Recognition of a RelE/ParE family toxin by a nanobody

The target is a bacterial type II toxin-antitoxin system RelE/ParE family toxin.

Target sequence: MKKKAIYYEDRRNRRPVEKFINGFELKIKAKVLARIEFLEGRWQELRRPYVDALQEGLYELRVIFSGNQIRVIYAYMFSDYIVLLHGIIKKTREVPQEDMLKAKNRMNDFQMRFREGRIKLPKIE

Starting nanobody, numbered sequentially along the chain: QVQLQESGGGLVQAGGSLRLSCAVSGSIWVRINVDWYRQAPGKQRELVASLLPSGGTLYADSVKGRFTITRDNAKNTVYLQMNSLKPEDTAVYYCHAWKPAFFFGFSDIGYWGQGTQVTVSS

Here is the predicted structure of the unmutated complex.
């Protein structure tokens, strides 16, 4: 069973993870996007250390390339979706508390707006 | 065992077009990423176009709007259509087929073709 990865979108229609990914040079961007697609197809099979469970329903996708430790924090939401919440470049083993809080707040915001009928989800094919 | 065979290179005048082909043999065709790289003499190999398993595409800024990467699943072949060619597009073009590794700490699994020369005269 596939899930569809989508970007968190704030109330001003900004997509922080999309901006984060688009800020990389092409080769890194291609690697990150390929890993997200891999997650969409293989979410049931993936576990540590490729992905990792964080706290409170948050997960991290790990991409290592050319010494970069790229992490994309995500959550399983709305039954069939993977919501990409926050991107960081890690220099330490643990996700900083500030970044965890940011991802959690975005998850809660998106969930609230979904319950209010303000989120349109793309069709899953 | 995977083999990649590029073809379609050659000499062309500026403004002309070429279509490169990358035939992928072996057991990895399903759900692979296929990239085109190029390397001009004395320069580093650079990513030109990338094709994701979903059909998503990425292009270097220098080729956007001129190059198109596509796939033919019946022939296990990826194409790079190159239009409005410029002398600066002159390079050896390489096909690169790869999959993300399942296990953390392992390199992605990738295979390179032998390359095909594209020469654009002014």
């Amino acid at each position: 069973m596939k899930k569809k990865a989508i970007y968190y979108e704030d109330r001003r229609n900004r997509r922080p993870v999309e901006k984060f990914i688009n800020g990389f040079e092409l080769k890194i961007k291609a690697k990150v996007l390929a890993r997200i697609e891999f997650l969409e197809g293989r979410w049931q099979e993936l576990r540590r250390p490729y992905v990792d469970a964080l706290q409170e329903g948050l997960y991290e996708l790990r991409v290592i390339f050319s010494g970069n430790q790229i992490r994309v924090i995500y959550a399983y939401m709305f039954s069939d979706y993977i919501v990409l919440l926050h991107g960081i470049i890690k220099k330490t083993r643990e996700v900083p508390q500030e970044d965890m809080l940011k991802a959690k707040n975005r998850m809660n915001d998106f969930q609230m707006r979904f319950r209010e009928g303000r989120i349109k989800l793309p069709k899953i094919e | 065992q995977v083999q990649l065979q590029e073809s379609g290179g050659g000499l062309v005048q500026a403004g002309g077009s070429l279509r490169l082909s990358c035939a992928v043999s072996g057991s990895i065709w399903v759900r692979i990423n296929v990239d085109w790289y190029r390397q001009a003499p004395g320069k580093q190999r650079e990513l030109v176009a990338s094709l994701l398993p979903s059909g998503g595409t990425l292009y270097a800024d220098s080729v956007k709007g001129r190059f198109t990467i596509t796939r033919d699943n019946a022939k296990n072949t990826v194409y790079l259509q190159m239009n409005s060619l410029k002398p600066e597009d002159t390079a050896v073009y390489y096909c690169h087929a790869w999959k993300p590794a399942f296990f953390f700490g392992f390199s992605d699994i990738g295979y390179w073709g032998q390359g095909t020369q594209v020469t654009v005269s002014s």

Every structure and effect reported here comes from computational prediction rather than measurement.

The first step changes nanobody glycine 56, a CDR2 residue with no steady contact, to leucine. The calculation favors the change, and this design becomes the parent. Leu56 grazes Leu33 and Glu37 on a target helix, and the binder's Phe103 gains a backbone hydrogen bond to target Tyr50. The leucine may extend the nonpolar surface covering the helix.

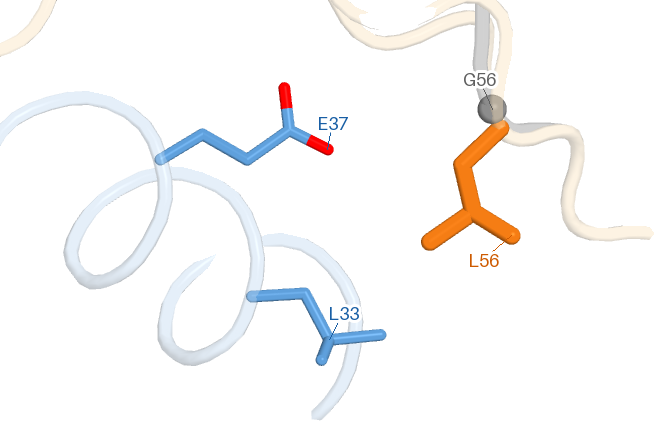
Glycine 56 to leucine near target Leu33 and Glu37, with the old residue gray, the new one orange and target residues blue. Here and below, any dashes link polar atoms that lie close in one sampled model; the discussion ignores those that don't recur across predictions.

The next step changes serine 54 to asparagine, tyrosine 59 to tryptophan, phenylalanine 102 to isoleucine and phenylalanine 106 to tyrosine. Ser54 hydrogen-bonds to target Glu37, Phe102 lies against target Phe38, Arg42, Glu45 and Leu46, and Tyr59 and Phe106 brush target Leu26 and Tyr50, respectively. The variant is a far poorer predicted binder and is dropped. Asn54 meets Glu37 without hydrogen bonds, Ile102 reaches only Phe38, and Tyr106 loses contact. Together these losses may outweigh a new salt bridge from the binder's Arg31 to Glu37.

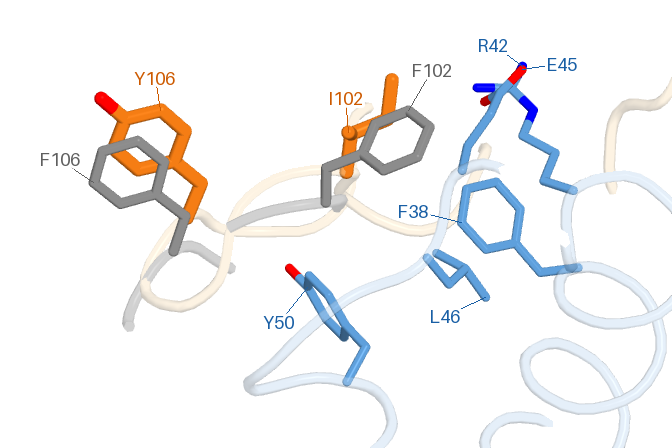
Phenylalanine 102 to isoleucine and phenylalanine 106 to tyrosine, with target Phe38, Arg42, Glu45, Leu46 and Tyr50.

Another step combines leucine 56 to methionine, leucine 58 to valine, proline 100 to phenylalanine and phenylalanine 106 to leucine. Leu58 rests on target Ala30 and Leu33, and Pro100 on target Arg35 and Phe38. The modelled interface deteriorates sharply, so the parent stays. Val58 shifts to target Leu26, while the other three residues gain packing. Added contact evidently does not ensure a better fit, though no single change can be blamed.

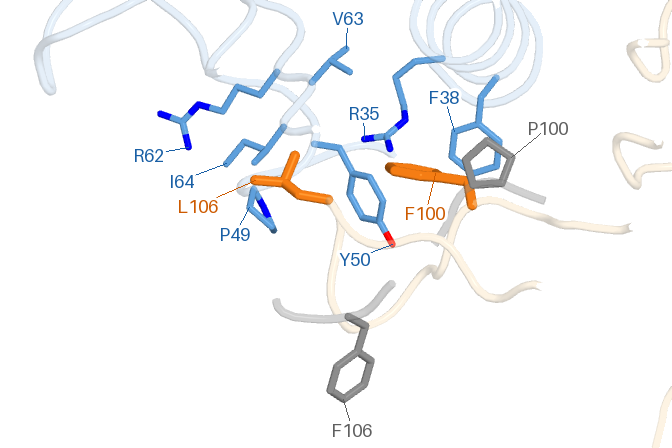
Proline 100 to phenylalanine and phenylalanine 106 to leucine, with target Arg35, Phe38, Pro49, Tyr50, Arg62 and Ile64.

Next come proline 53 to tyrosine, serine 54 to asparagine, leucine 58 to aspartate and aspartate 108 to tyrosine. Pro53 skims target Glu37, and Asp108, in CDR3, forms salt bridges with target Lys31 and Arg35. The set is strongly disfavored by the calculation and discarded. The variant cannot be placed reliably on the target, perhaps because a charge enters a nonpolar patch while a complementary charge disappears.

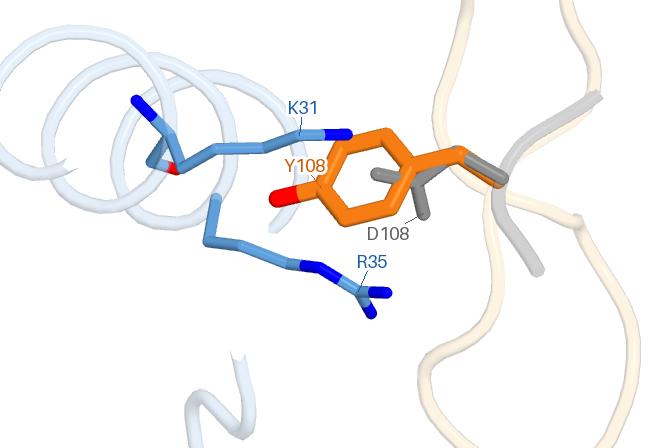
Aspartate 108 to tyrosine, with target Lys31 and Arg35 and the variant laid onto the parent's pose.

The following step changes leucine 56 to glutamate, proline 100 to asparagine, alanine 101 to leucine and phenylalanine 104 to asparagine. Ala101 has a backbone hydrogen bond to target Tyr50, and Phe104 sits against target Pro49. The result is computed to be highly unfavorable and is not kept. Both asparagines make hydrogen bonds, but Glu56 lies near target Glu37, and the binder's Asp108 loses its bridge to target Arg35. Repulsion between the glutamates plausibly contributes.

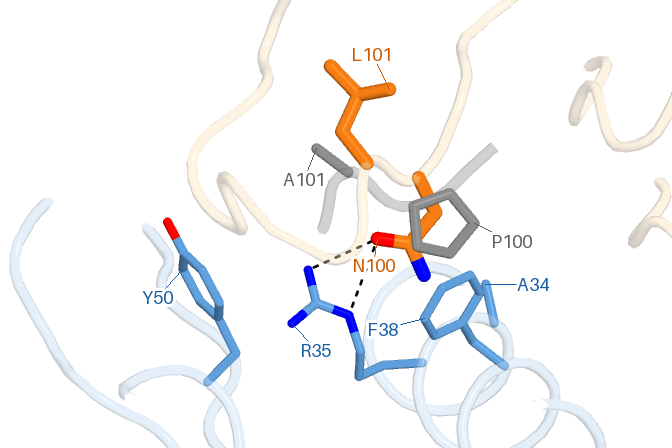
Proline 100 to asparagine and alanine 101 to leucine, with target Ala34, Arg35, Phe38 and Tyr50.

Serine 50, lightly touching target Ala30, then changes to valine, alongside serine 54 to alanine, phenylalanine 102 to tryptophan and aspartate 108 to asparagine. This is a much poorer predicted binder, and the parent stands. Val50 presses on Ala30, Ala54 keeps the backbone bond to target Glu37 but not the side-chain bond, Trp102 moves to target Tyr50, and Asn108 has no steady partner. The lost polar interactions are probably part of the cost.

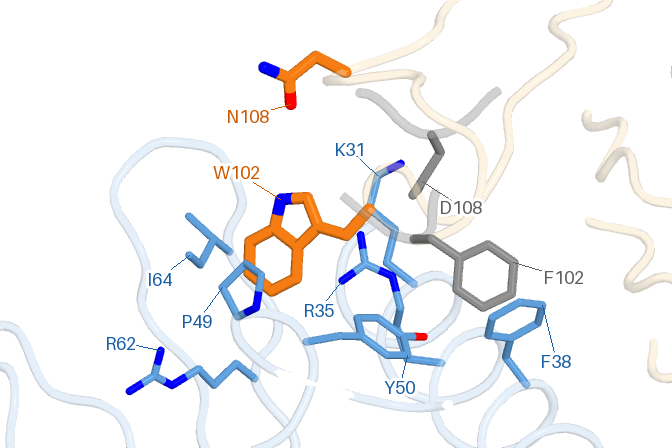
Phenylalanine 102 to tryptophan and aspartate 108 to asparagine, with target residues including Lys31, Arg35, Phe38 and Tyr50.

Phenylalanine 103, whose backbone hydrogen-bonds to target Tyr50, changes to glycine. The modelled interface is about as good as before, and the parent is retained. Gly103 keeps the bond, suggesting that the ring contributes little.

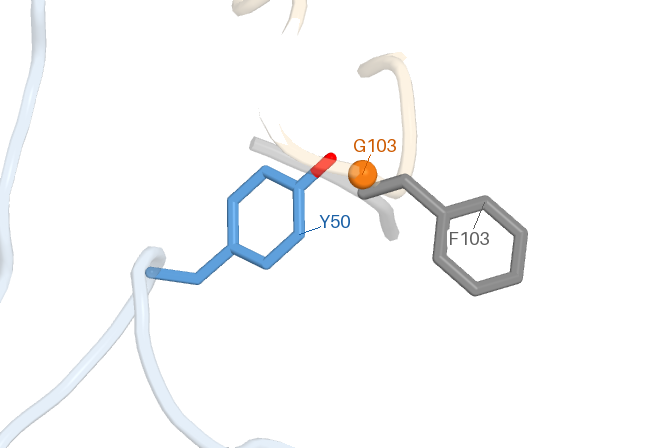
Phenylalanine 103 to glycine, with target Tyr50.

Serine 54, bonded to target Glu37 through both backbone and hydroxyl, changes to threonine. The calculation disfavors this, so serine stays. Thr54 preserves the bonds and adds packing against Glu37, so the contacts do not explain the decline.

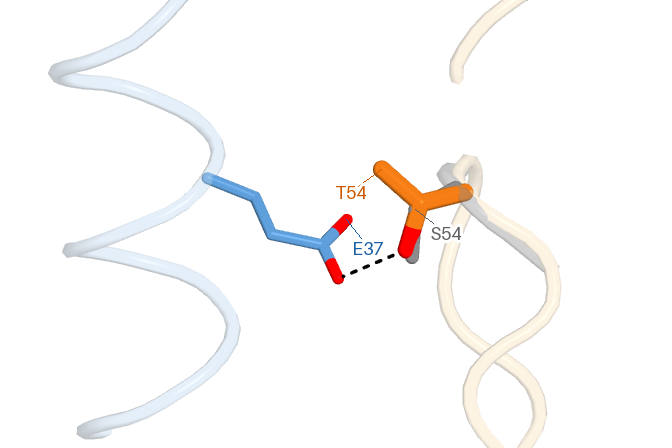
Serine 54 to threonine, with target Glu37.

At the same contact with target Glu37, serine 54 next changes to glycine. This is computed to be unfavorable and is set aside. Only the backbone bond survives. The missing hydroxyl may matter, but since threonine has one, the position seems to prefer serine's particular shape as well.

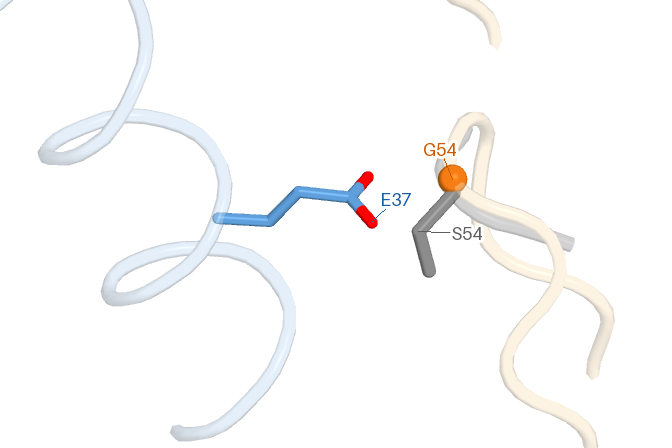
Serine 54 to glycine, with target Glu37.

Phenylalanine 103, the backbone partner of target Tyr50, now changes to asparagine. Predicted binding is essentially unchanged, and the parent remains. Asn103 only brushes Tyr50, while the binder's Leu58 gains contact with target Leu26. Position 103 appears tolerant of quite different side chains.

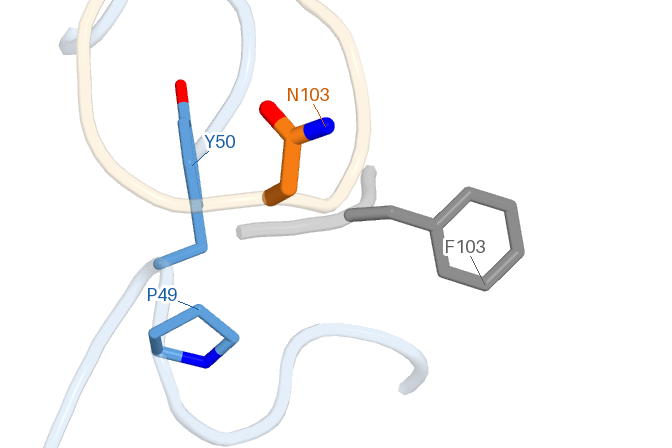
Phenylalanine 103 to asparagine, with target Pro49 and Tyr50.

Serine 50, just within reach of target Ala30, changes to methionine. The modelled interface deteriorates greatly, and the change is dropped. Met50 lies against Ala30, but the binder's framework Leu47 loses contact with target Lys27. A long side chain here may wedge the nanobody away from the helix.

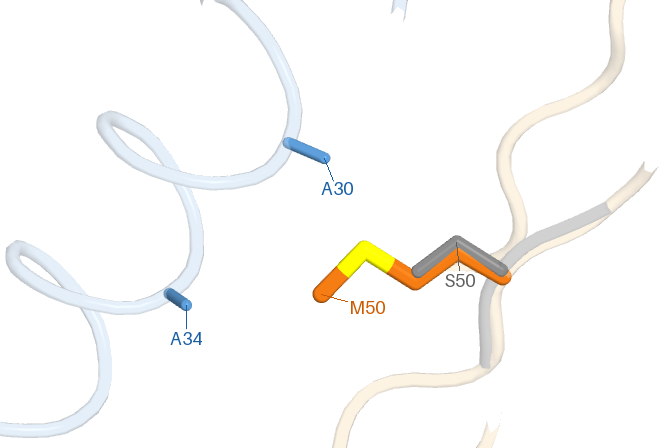
Serine 50 to methionine, with target Ala30 and Ala34.

A step within CDR3 changes proline 100 to leucine, phenylalanine 102 to proline, phenylalanine 103 to tyrosine and aspartate 108 to alanine. The old residues' target partners include Lys31, Arg35, Phe38 and Tyr50. A poorer predicted binder results and is not kept. Leu100 adds contact with target Ala34, and the binder's Phe106 engages Arg35 and Tyr50, but Pro102 packs only against Phe38 and Ala108 cannot form salt bridges. These losses may exceed the gains.

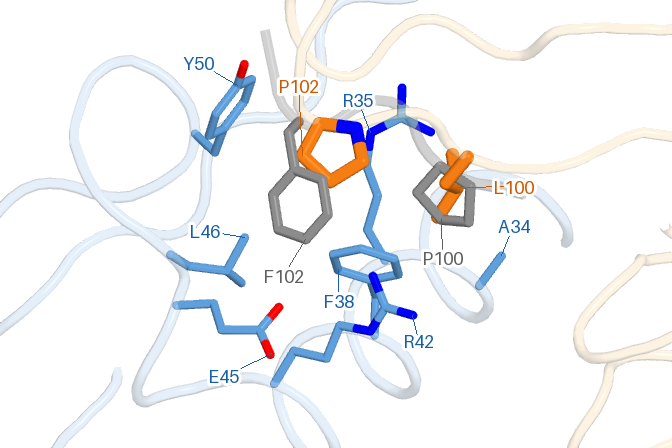
Phenylalanine 102 to proline and proline 100 to leucine, with target residues including Ala34, Arg35, Phe38 and Tyr50.

The next step joins proline 53 to valine, proline 100 to leucine, phenylalanine 104 to glycine and serine 107 to aspartate. Pro53 grazes target Glu37, Pro100 meets target Arg35 and Phe38, Phe104 meets target Pro49, and Ser107 has no steady partner. The modelled interface improves, and all four changes pass into the new parent. Leu100 extends to target Ala34, and the binder's Phe106 takes over Pro49, while Val53 and Gly104 touch little and Asp107 has no steady contact. Fuller packing may explain the gain, but no change is isolated, and Leu100 also appears in the preceding, disfavored set.

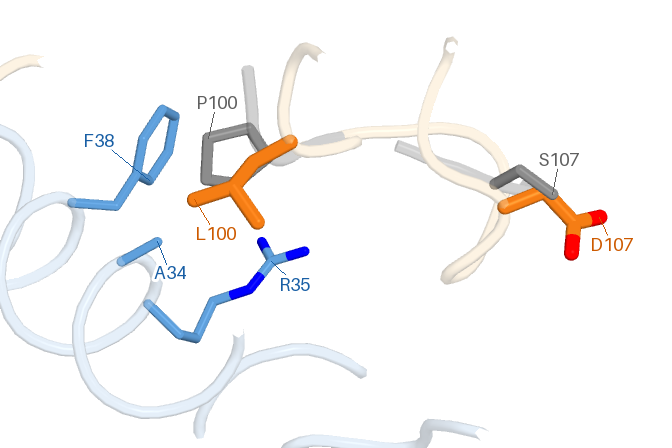
Proline 100 to leucine and serine 107 to aspartate, with target Ala34, Arg35 and Phe38.

Phenylalanine 102, which in this parent rests only on target Phe38, changes to leucine. The calculation is about neutral, and phenylalanine is kept. Leu102 reaches target Phe38 and Arg42, and the binder's Gly104 gains a backbone bond to target Tyr50, while its Ala101 and Asp108 lose their bonds to target Arg35. Gains and losses seem to balance.

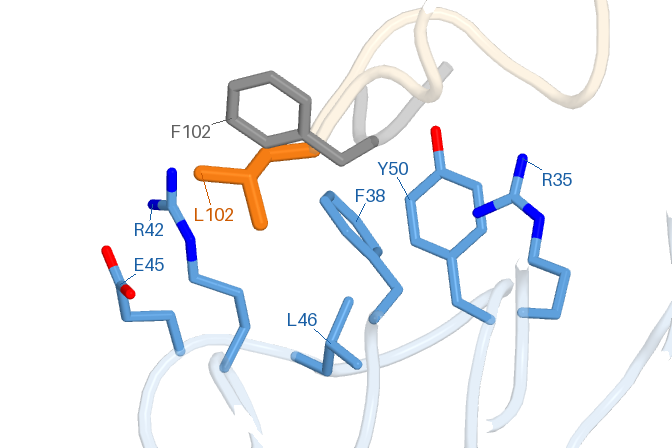
Phenylalanine 102 to leucine, with target residues including Arg35, Phe38, Arg42 and Tyr50.

Phenylalanine 106, nestled among target Pro49, Tyr50, Arg62 and Ile64, changes to tryptophan. This is disfavored by the calculation and left behind. Trp106 instead contacts target Lys31, Arg35 and Val63 and hydrogen-bonds to the Ile64 backbone, while the binder's Ser54 loses its backbone bond to target Glu37. The larger ring may not fit the original site.

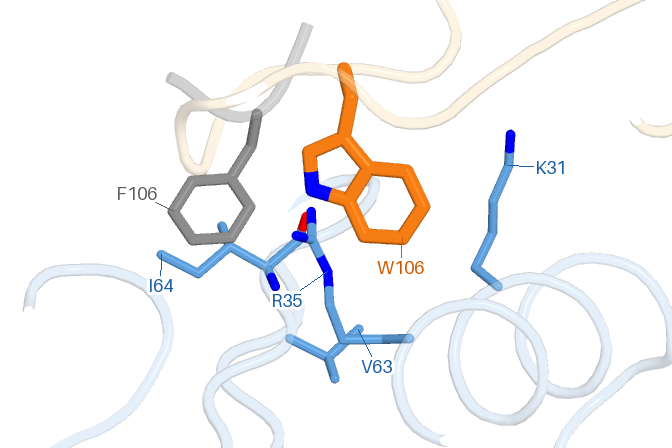
Phenylalanine 106 to tryptophan, with target Lys31, Arg35, Val63 and Ile64 and the parent laid onto the new pose.

Valine 34, a CDR1 residue without steady target contact, changes to methionine. The effect is computed to be roughly neutral, and valine stays. Met34 does not engage the target either, which probably explains the indifference.

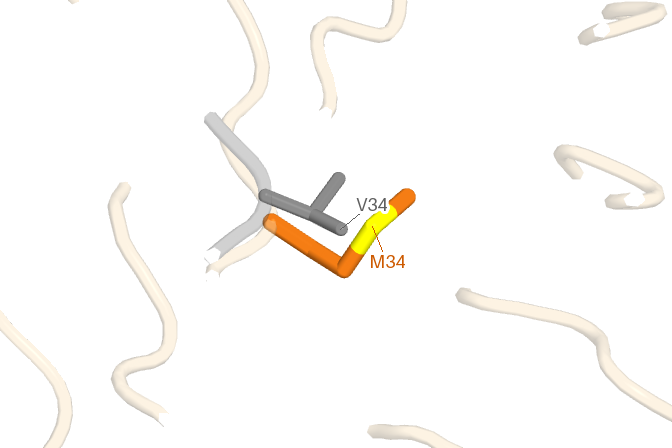
Valine 34 to methionine, with no target residue close enough to draw.

Leucine 52, lying across target Leu33, Ala34 and Glu37, changes to phenylalanine. The variant is a far poorer predicted binder and is discarded. Phe52 also reaches target Ala30, but the binder's Ser54 loses its backbone bond and packing with Glu37, and its Asp108 loses the bridge to target Arg35. The ring probably displaces the nanobody from a close fit.

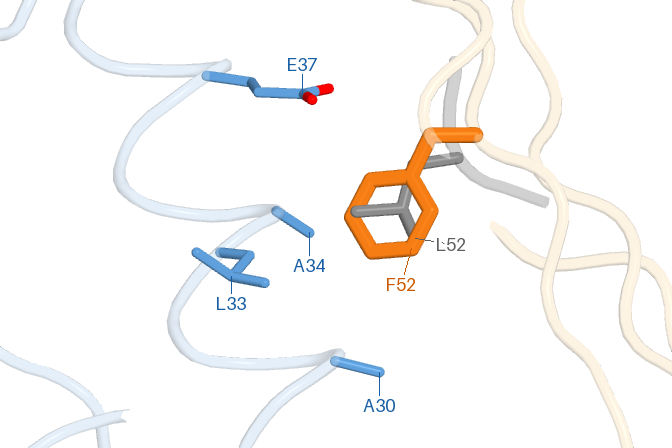
Leucine 52 to phenylalanine, with target Ala30, Leu33, Ala34 and Glu37.

The best design carries Val53, Leu56, Leu100, Gly104 and Asp107. It is a far better predicted binder than the starting nanobody, and its interface is modelled with confidence.

Final sequence: QVQLQESGGGLVQAGGSLRLSCAVSGSIWVRINVDWYRQAPGKQRELVASLLVSGLTLYADSVKGRFTITRDNAKNTVYLQMNSLKPEDTAVYYCHAWKLAFFGGFDDIGYWGQGTQVTVSS

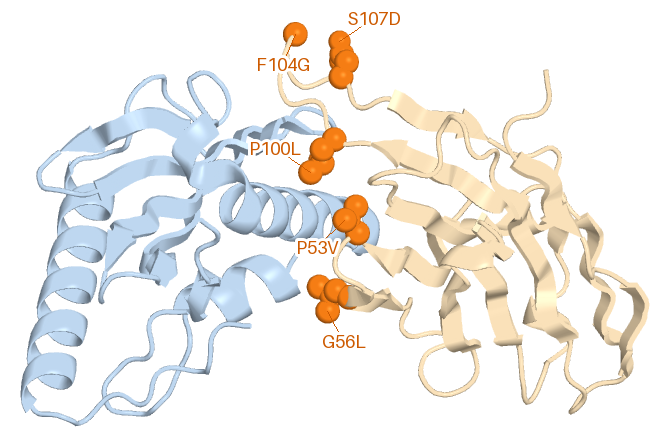
The whole final complex, with the target pale blue, the binder pale orange and side chains that differ from the start as orange spheres.

The predictions favor a binder that covers the target helix from Leu26 to Phe38 with nonpolar side chains, here leucines at 47, 52, 56, 58 and 100 together with Trp98. They favor serine at binder position 54 opposite target Glu37. Aspartate at 108 complements target Lys31 and Arg35, and every set that removes it fares worse, although it is never changed alone. Binder position 102 accepts phenylalanine or leucine against target Phe38, while 106 prefers phenylalanine to tryptophan beside target Pro49 and Tyr50. Binder positions 34 and 103 appear permissive. The calculations argue against extra bulk at 50 and 52 and, less certainly, against negative charge at 56 or 58. On this target, a larger side chain that gains a local contact often costs established ones elsewhere in the model.